The site on this Eubacteriales poly(A) polymerase sets a largely nonpolar helical face beside a loop bearing lysines and a serine. An antibody must cover the first while satisfying the charges and hydrogen-bonding groups of the second. All structures and binding effects here are computed, not measured.

Target sequence: MKVSNIKDIEKFFEVVDSCSGKVELVTGEGDRLNLKSKLSQYVSLANIFSGGEIPELEIVAYEKEDIDKLLSFMING

Starting Fv, numbered sequentially along each chain: VH: EVQLQESGPSLVKPSQTLSLTCSVTGDSIRGDQVSWIRKFPGNKLEYMGYILGDGNTLYHPSLKSRISITRDTSKNQHYLQLSSVTTEDTATYYCANVFLEYWGEGTLVTVSA VL: DIVLTQSPATLSVTPGDSVSLSCRASQSIGEVLHWYQQKSHESPRLLIKYADELESGIPSRFSGSGSGTDFTLSINSVETEDFGMYFCQQDDDPLVTFGGGTKLEIK

This is the structural model for those sequences.
């Protein structure tokens, strides 16, 4: 799914941590970061979320339950 | 694709500061964050720490009082300093991108009087 | 620290044998475990990421499995170029740790 304006980054990672399967962040350059790794979360903070205005990003999940959790987060903020 | 190369002295005396440079070429998000790893005699790997794109660092707790990882983004270089070395710091030192996908060739540093 | 315990420490085999190397984590790390090969005088080479994802360019005789605390690297029909050290590594915690390694050697 493509998303922008993630406002609560800490809550976003809590939702990712609750997912049972792989959750990937795809950058505009096409790099893939598997967010189940805490190190990858820290790298995404340092390079993607640190700039104040968050670009349009692609979040990819593979389990239906995980997709539902991520969609619910994006709708409710 | 990222290429990394370590450089610095191969011999350091006890109590001195070990200083190494990692030169990075290639262009991606993976090239802006660097980790340092060392391999001791006996084939044991130790993760020393990283520096991220925003300048934040993490250091291994056993090294925290002696280690500094810095960078100069204008030169695409990263620096490792390890102070107050002893013979137990003799190892092959590697720099790698933070996800440990691309590694330098490694440089053997011997600490000896 | 998350401790990774690899076993056996040394595995002696004849080319053509199939082998399994074990890595156990001191706490659950999900699937956030990676495998490396290091031959004499070379840098570590990533083989498997996230327990079972074969890295591009790695022969299909290598495979990985496991989740939680118990992980396995399998080599189907060992070739002479496969001898060397194998390490597991986790980054489920930002403080990255490695296993102690398994030496794969010719019998």
């Amino acid at each position: 799914m493509k998303v922008s304006n993630i406002k609560d980054i800490e809550k976003f990672f809590e939702v990712v941590d609750s997912c049972s399967g792989k959750v990937e962040l795809v950058t505009g350059e096409g790099d893939r970061l598997n967010l189940k790794s805490k190190l990858s979360q820290y790298v995404s903070l340092a390079n993607i979320f640190s700039g104040g205005e968050i670009p349009e990003l692609e979040i990819v999940a593979y389990e239906k339950e995980d997709i539902d959790k991520l969609l619910s987060f994006m709708i409710n903020g | 694709e990222v290429q990394l190369q370590e450089s610095g002295p191969s011999l350091v005396k006890p109590s001195q500061t070990l200083s190494l440079t990692c030169s990075v070429t290639g262009d991606s998000i993976r090239g802006d964050q660097v980790s340092w790893i060392r391999k001791f005699p006996g084939n044991k790997l130790e993760y020393m720490g990283y520096i991220l794109g925003d300048g934040n660092t993490l250091y291994h707790p056993s090294l925290k009082s002696r280690i500094s990882i810095t960078r100069d983004t204008s030169k695409n270089q990263h620096y490792l300093q390890l102070s107050s070395v002893t013979t137990e710091d003799t190892a092959t030192y590697y720099c790698a991108n933070v996800f440990l996908e691309y590694w330098g060739e490694g440089t053997l540093v011997t600490v000896s009087a | 620290d998350i401790v990774l315990t690899q076993s056996p420490a040394t595995l002696s085999v004849t080319p053509g044998d199939s082998v399994s190397l074990s890595c156990r984590a001191s706490q659950s790390i999900g699937e956030v475990l990676h495998w490396y090969q290091q031959k004499s005088h070379e840098s570590p080479r990533l083989l498997i990421k996230y327990a079972d994802e074969l890295e591009s360019g790695i022969p299909s005789r290598f495979s990985g499995s496991g989740s939680g605390t118990d992980f396995t690297l399998s080599i189907n029909s060992v070739e002479t170029e496969d001898f060397g050290m194998y390490f597991c590594q986790q980054d489920d915690d930002p403080l990255v740790t490695f296993g102690g390694g398994t030496k794969l050697e010719i019998k």

Initially, heavy-chain Tyr50, Leu52 and Phe99 cover the helix around target Leu39, Tyr42 and Val43. Light-chain Val32, Tyr50 and Asp91 meet the stretch from target Asn34 to Leu39. Each mutant is built on the best design so far, the working design, and compared with it.

## Mutant 1

Heavy-chain D54E with light-chain D92P is predicted to be deleterious. Asp54 rests against target Ala46, while Asp92 grazes target Lys36 and Lys38. Proline may restrict the loop, but the mutant has no reliable modelled pose to show which mutation matters.

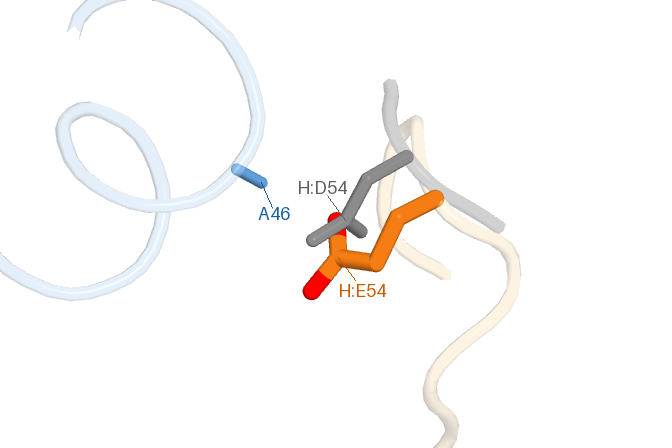
Heavy-chain D54E beside target Ala46, with the old side chain gray, the new one orange and the target blue. The close-ups each come from a single predicted structure, whose polar contacts are dashed; the discussion ignores those that don't recur across predictions.

## Mutant 2

Light-chain Y50V and D92H together are predicted to be neutral. Valine gives up tyrosine's packing against target Asn34 and Ser37, while His92 gains a backbone hydrogen bond to target Lys38. Heavy-chain Ile29 also loses its contacts. Gains and losses may cancel, and neither mutation is kept.

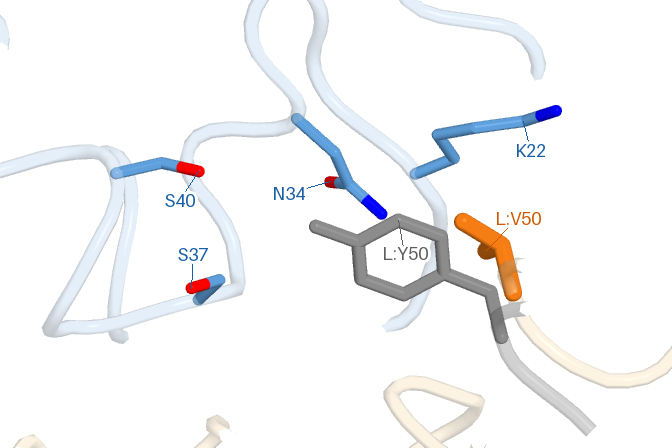
Light-chain Y50V with target Lys22, Asn34, Ser37 and Ser40.

## Mutant 3

Pairing heavy-chain G53V with light-chain E53Q leaves the score about level. Val53 adds packing against target Ala46 and Asn47, but uncharged Gln53 forfeits the salt bridge to target Lys22, and heavy-chain Ile29 again disengages. This may be another even trade; the working design stands.

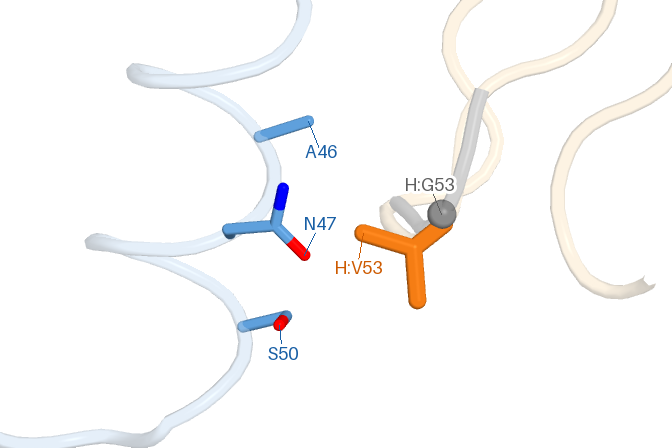
Heavy-chain G53V with target Ala46, Asn47 and Ser50.

## Mutant 4

Heavy-chain F99T with light-chain D91R is far inferior by the score. Phe99 spans target Leu33, Leu39, Ser40 and Val43, and Asp91 hydrogen-bonds to target Ser37, Lys38 and Leu39. No dependable pose emerges. Threonine plausibly covers too little, while arginine brings bulk and positive charge toward the target's lysines.

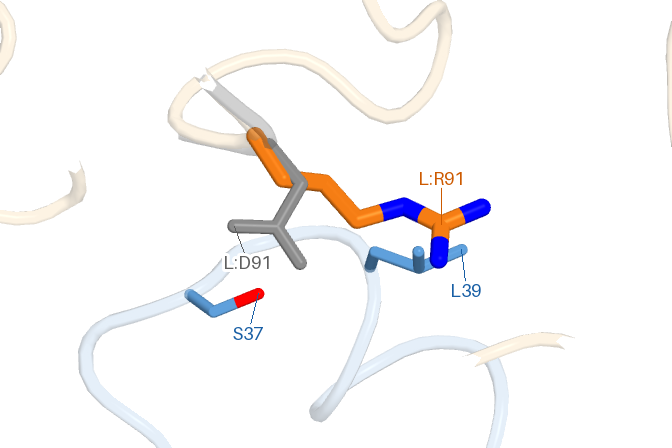
Light-chain D91R, overlaid on the earlier pose, with target Ser37 and Leu39.

## Mutant 5

The combination of heavy-chain F99V and light-chain Y50L is predicted to be deleterious. One aromatic ring is removed from the patch around target Leu39, another from target Asn34 and Ser37. Reduced coverage is a possible cause, though the mutant cannot be placed with confidence.

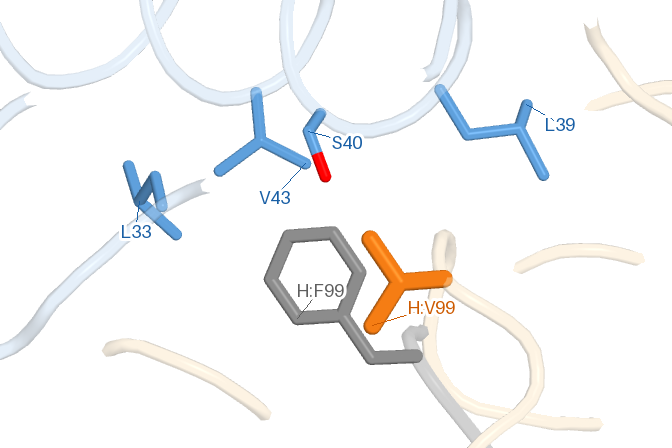
Heavy-chain F99V with target Leu33, Leu39, Ser40 and Val43.

## Mutant 6

Heavy-chain D54S plus light-chain V32F is predicted to be strongly deleterious. Asp54 lies against target Ala46, and Val32 against target Lys36 and Ser37. Phenylalanine may be too bulky there, but the new pose is uncertain and the two effects cannot be separated.

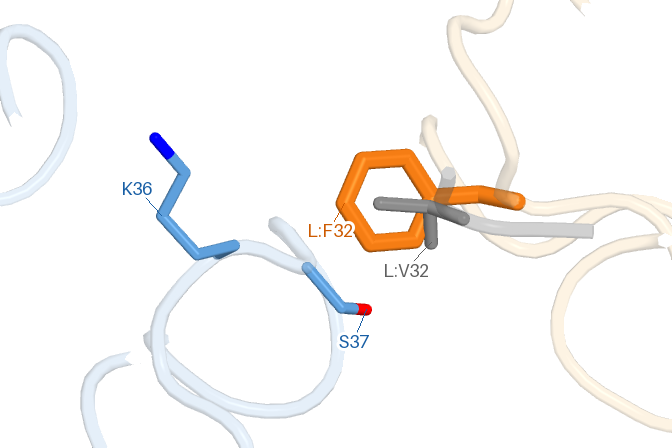
Light-chain V32F with target Lys36 and Ser37.

## Mutant 7

Light-chain D92Y is superior by the score and enters the working design. Where aspartate only brushes target Lys36 and Lys38, Tyr92 forms a backbone-to-backbone hydrogen bond with Lys38, although heavy-chain Ile29 loses its packing. Since the bond uses the main chain, tyrosine may help by positioning the loop.

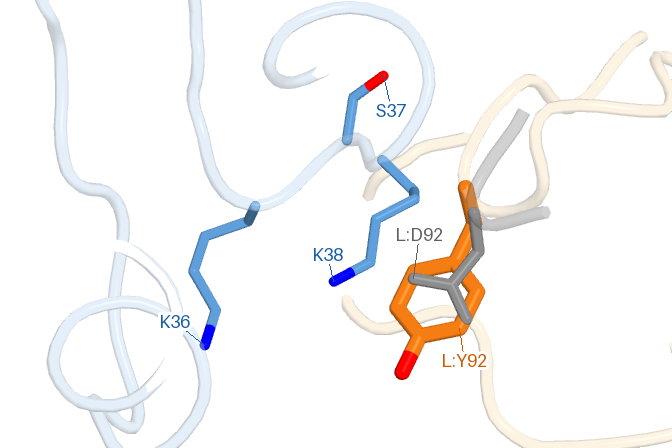
Light-chain D92Y with target Lys36, Ser37 and Lys38.

## Mutant 8

Heavy-chain L52T alone is predicted to be strongly deleterious. Leucine sits against target Tyr42 and Ala46, a good nonpolar match. The shorter, more polar threonine probably cannot fill that space, though no trustworthy pose confirms this.

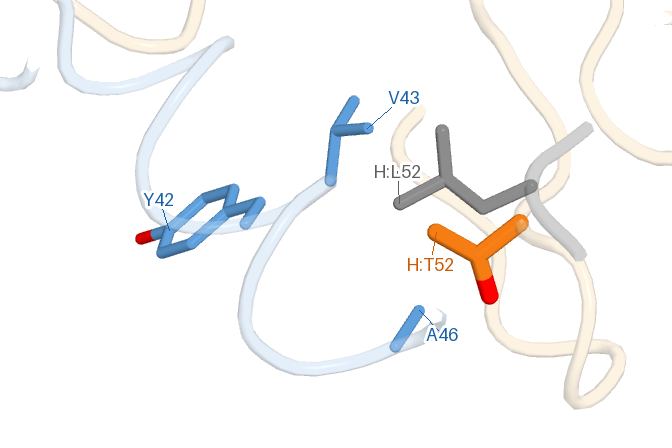
Heavy-chain L52T with target Tyr42, Val43 and Ala46.

## Mutant 9

With light-chain Y92Q, the design is inferior by the score. The backbone bond to target Lys38 gives way to glancing contacts along Lys36 to Lys38. Glutamine has the same backbone groups as tyrosine, which suggests that the side chain influences their placement.

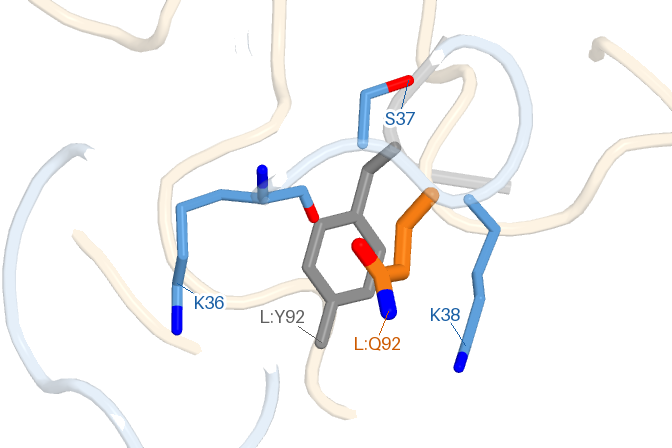
Light-chain Y92Q with target Lys36, Ser37 and Lys38.

## Mutant 10

Light-chain D93S with P94D is predicted to be beneficial, and both are kept. Ser93 now grazes target Lys38, while Asp94 touches target Lys38 and Tyr42 more lightly than proline does. Light-chain Asp91 regains a backbone bond to Lys38, and heavy-chain Val98 leaves target Leu39. Removing proline and moving the negative charge may let the loop settle more favorably.

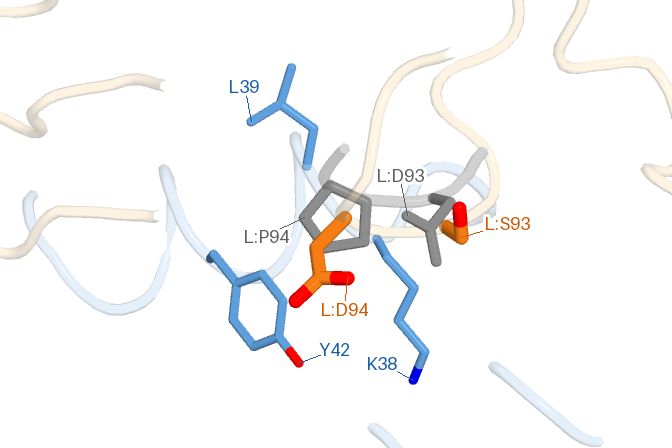
Light-chain D93S and P94D with target Lys38, Leu39 and Tyr42.

## Mutant 11

Light-chain Y92D and V96T give a mutant far inferior by the score. Tyr92 by now only skims target Lys36 to Lys38, much as aspartate does, and neither residue at position 96 makes steady contact. The contacts do not explain so large a decline.

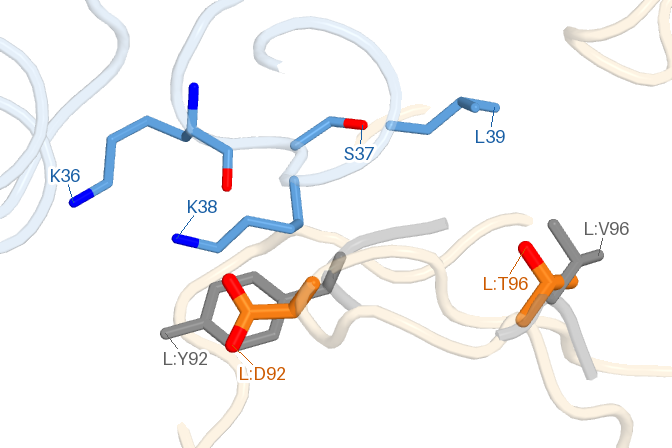
Light-chain Y92D and V96T with target Lys36 through Leu39.

## Mutant 12

Together, heavy-chain G53S and light-chain V32F are predicted to be strongly deleterious. Ser53 gains hydrogen bonds to target Ala46, Asn47 and Ser50, and Phe32 extends its packing to target Asn34. However, light-chain Asp91 loses its backbone bond to target Lys38. The larger ring may displace the loop, outweighing the added contacts.

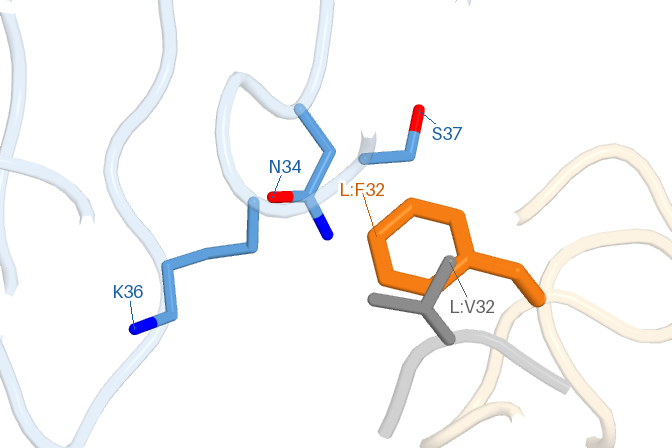
Light-chain V32F with target Asn34, Lys36 and Ser37.

## Mutant 13

On its own, light-chain Y50L is far inferior by the score. Both side chains lie against target Asn34, so the contacts offer no explanation. Shape may matter, but a ring is not clearly essential, given the neutral result for valine alongside His92.

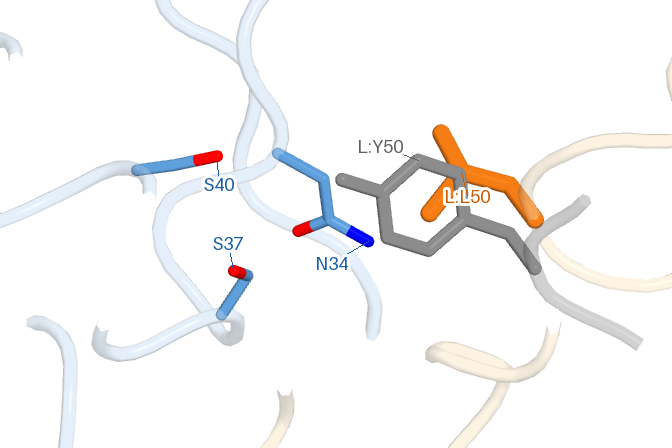
Light-chain Y50L with target Asn34, Ser37 and Ser40.

## Mutant 14

Heavy-chain Y50F with G53S is predicted to be beneficial, and both join the working design. Phe50 keeps target Leu39 and adds Tyr42, which heavy-chain Leu58 now also meets. Ser53 turns a faint contact with target Asn47 into a hydrogen bond, while light-chain Asp91 loses one bond to target Ser37. Shedding the ring's hydroxyl may suit this nonpolar patch, but either mutation could carry the gain.

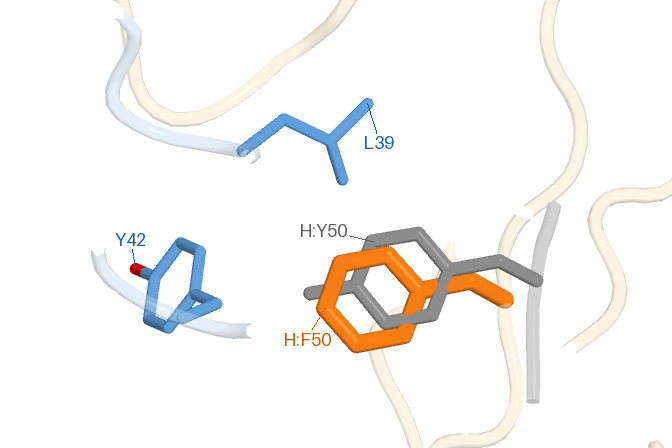
Heavy-chain Y50F with target Leu39 and Tyr42.

## Mutant 15

Heavy-chain V98Y plus F99L is predicted to be strongly deleterious. Tyr98 meets target Val43 as valine does, but Leu99 retains only target Ser40, releasing Leu33, Leu39 and Val43. Lost nonpolar coverage is the likelier cause, although tyrosine's bulk may contribute.

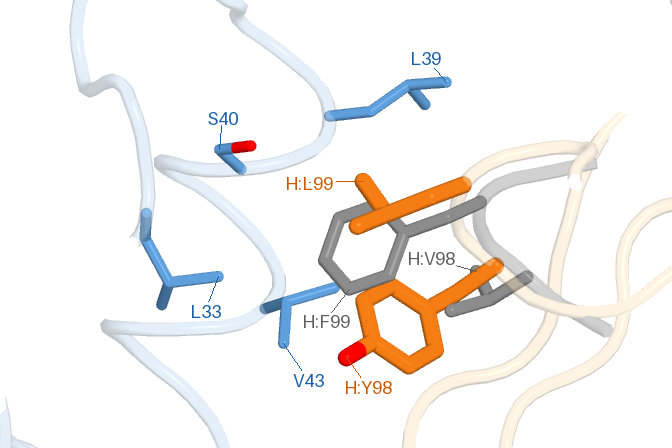
Heavy-chain V98Y and F99L with target Leu33, Leu39, Ser40 and Val43.

## What the site asks of a binder

Mutant 14 is the best design, far superior to the start by the score and with a confidently modelled interface. It carries heavy-chain Y50F and G53S and light-chain D92Y, D93S and P94D.

Final sequence: VH: EVQLQESGPSLVKPSQTLSLTCSVTGDSIRGDQVSWIRKFPGNKLEYMGFILSDGNTLYHPSLKSRISITRDTSKNQHYLQLSSVTTEDTATYYCANVFLEYWGEGTLVTVSA VL: DIVLTQSPATLSVTPGDSVSLSCRASQSIGEVLHWYQQKSHESPRLLIKYADELESGIPSRFSGSGSGTDFTLSINSVETEDFGMYFCQQDYSDLVTFGGGTKLEIK

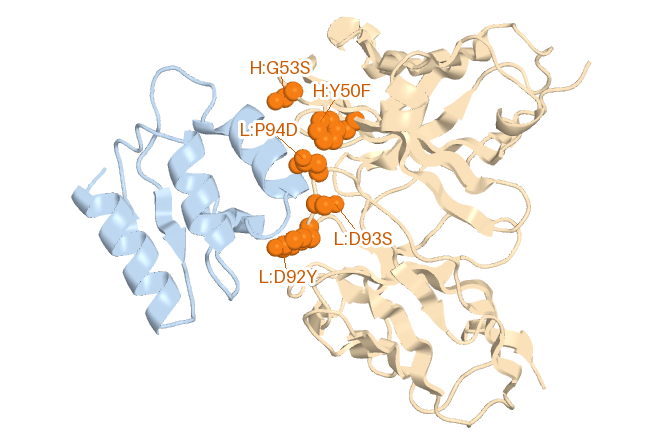
The final complex, with the target pale blue, the binder pale orange and the side chains changed from the start as orange spheres.

The predictions favor substantial nonpolar side chains over the target helix: heavy-chain Phe99 across Leu39 and Val43, with Phe50 and Leu52 around Tyr42. At the edge, heavy-chain Ser53 offers a small polar partner for target Asn47.

Along the target loop, they favor compact Val32, Tyr50 and hydrogen-bonding Asp91 on the light chain, followed by Tyr92 and the Ser93–Asp94 pair, whose aspartate ultimately hydrogen-bonds to target Tyr42.

They disfavor threonine at heavy-chain 52, leucine at light-chain 50 and glutamine or aspartate at light-chain 92. Paired mutations also caution against shrinking heavy-chain Phe99, enlarging light-chain Val32 or reversing the charge of light-chain Asp91.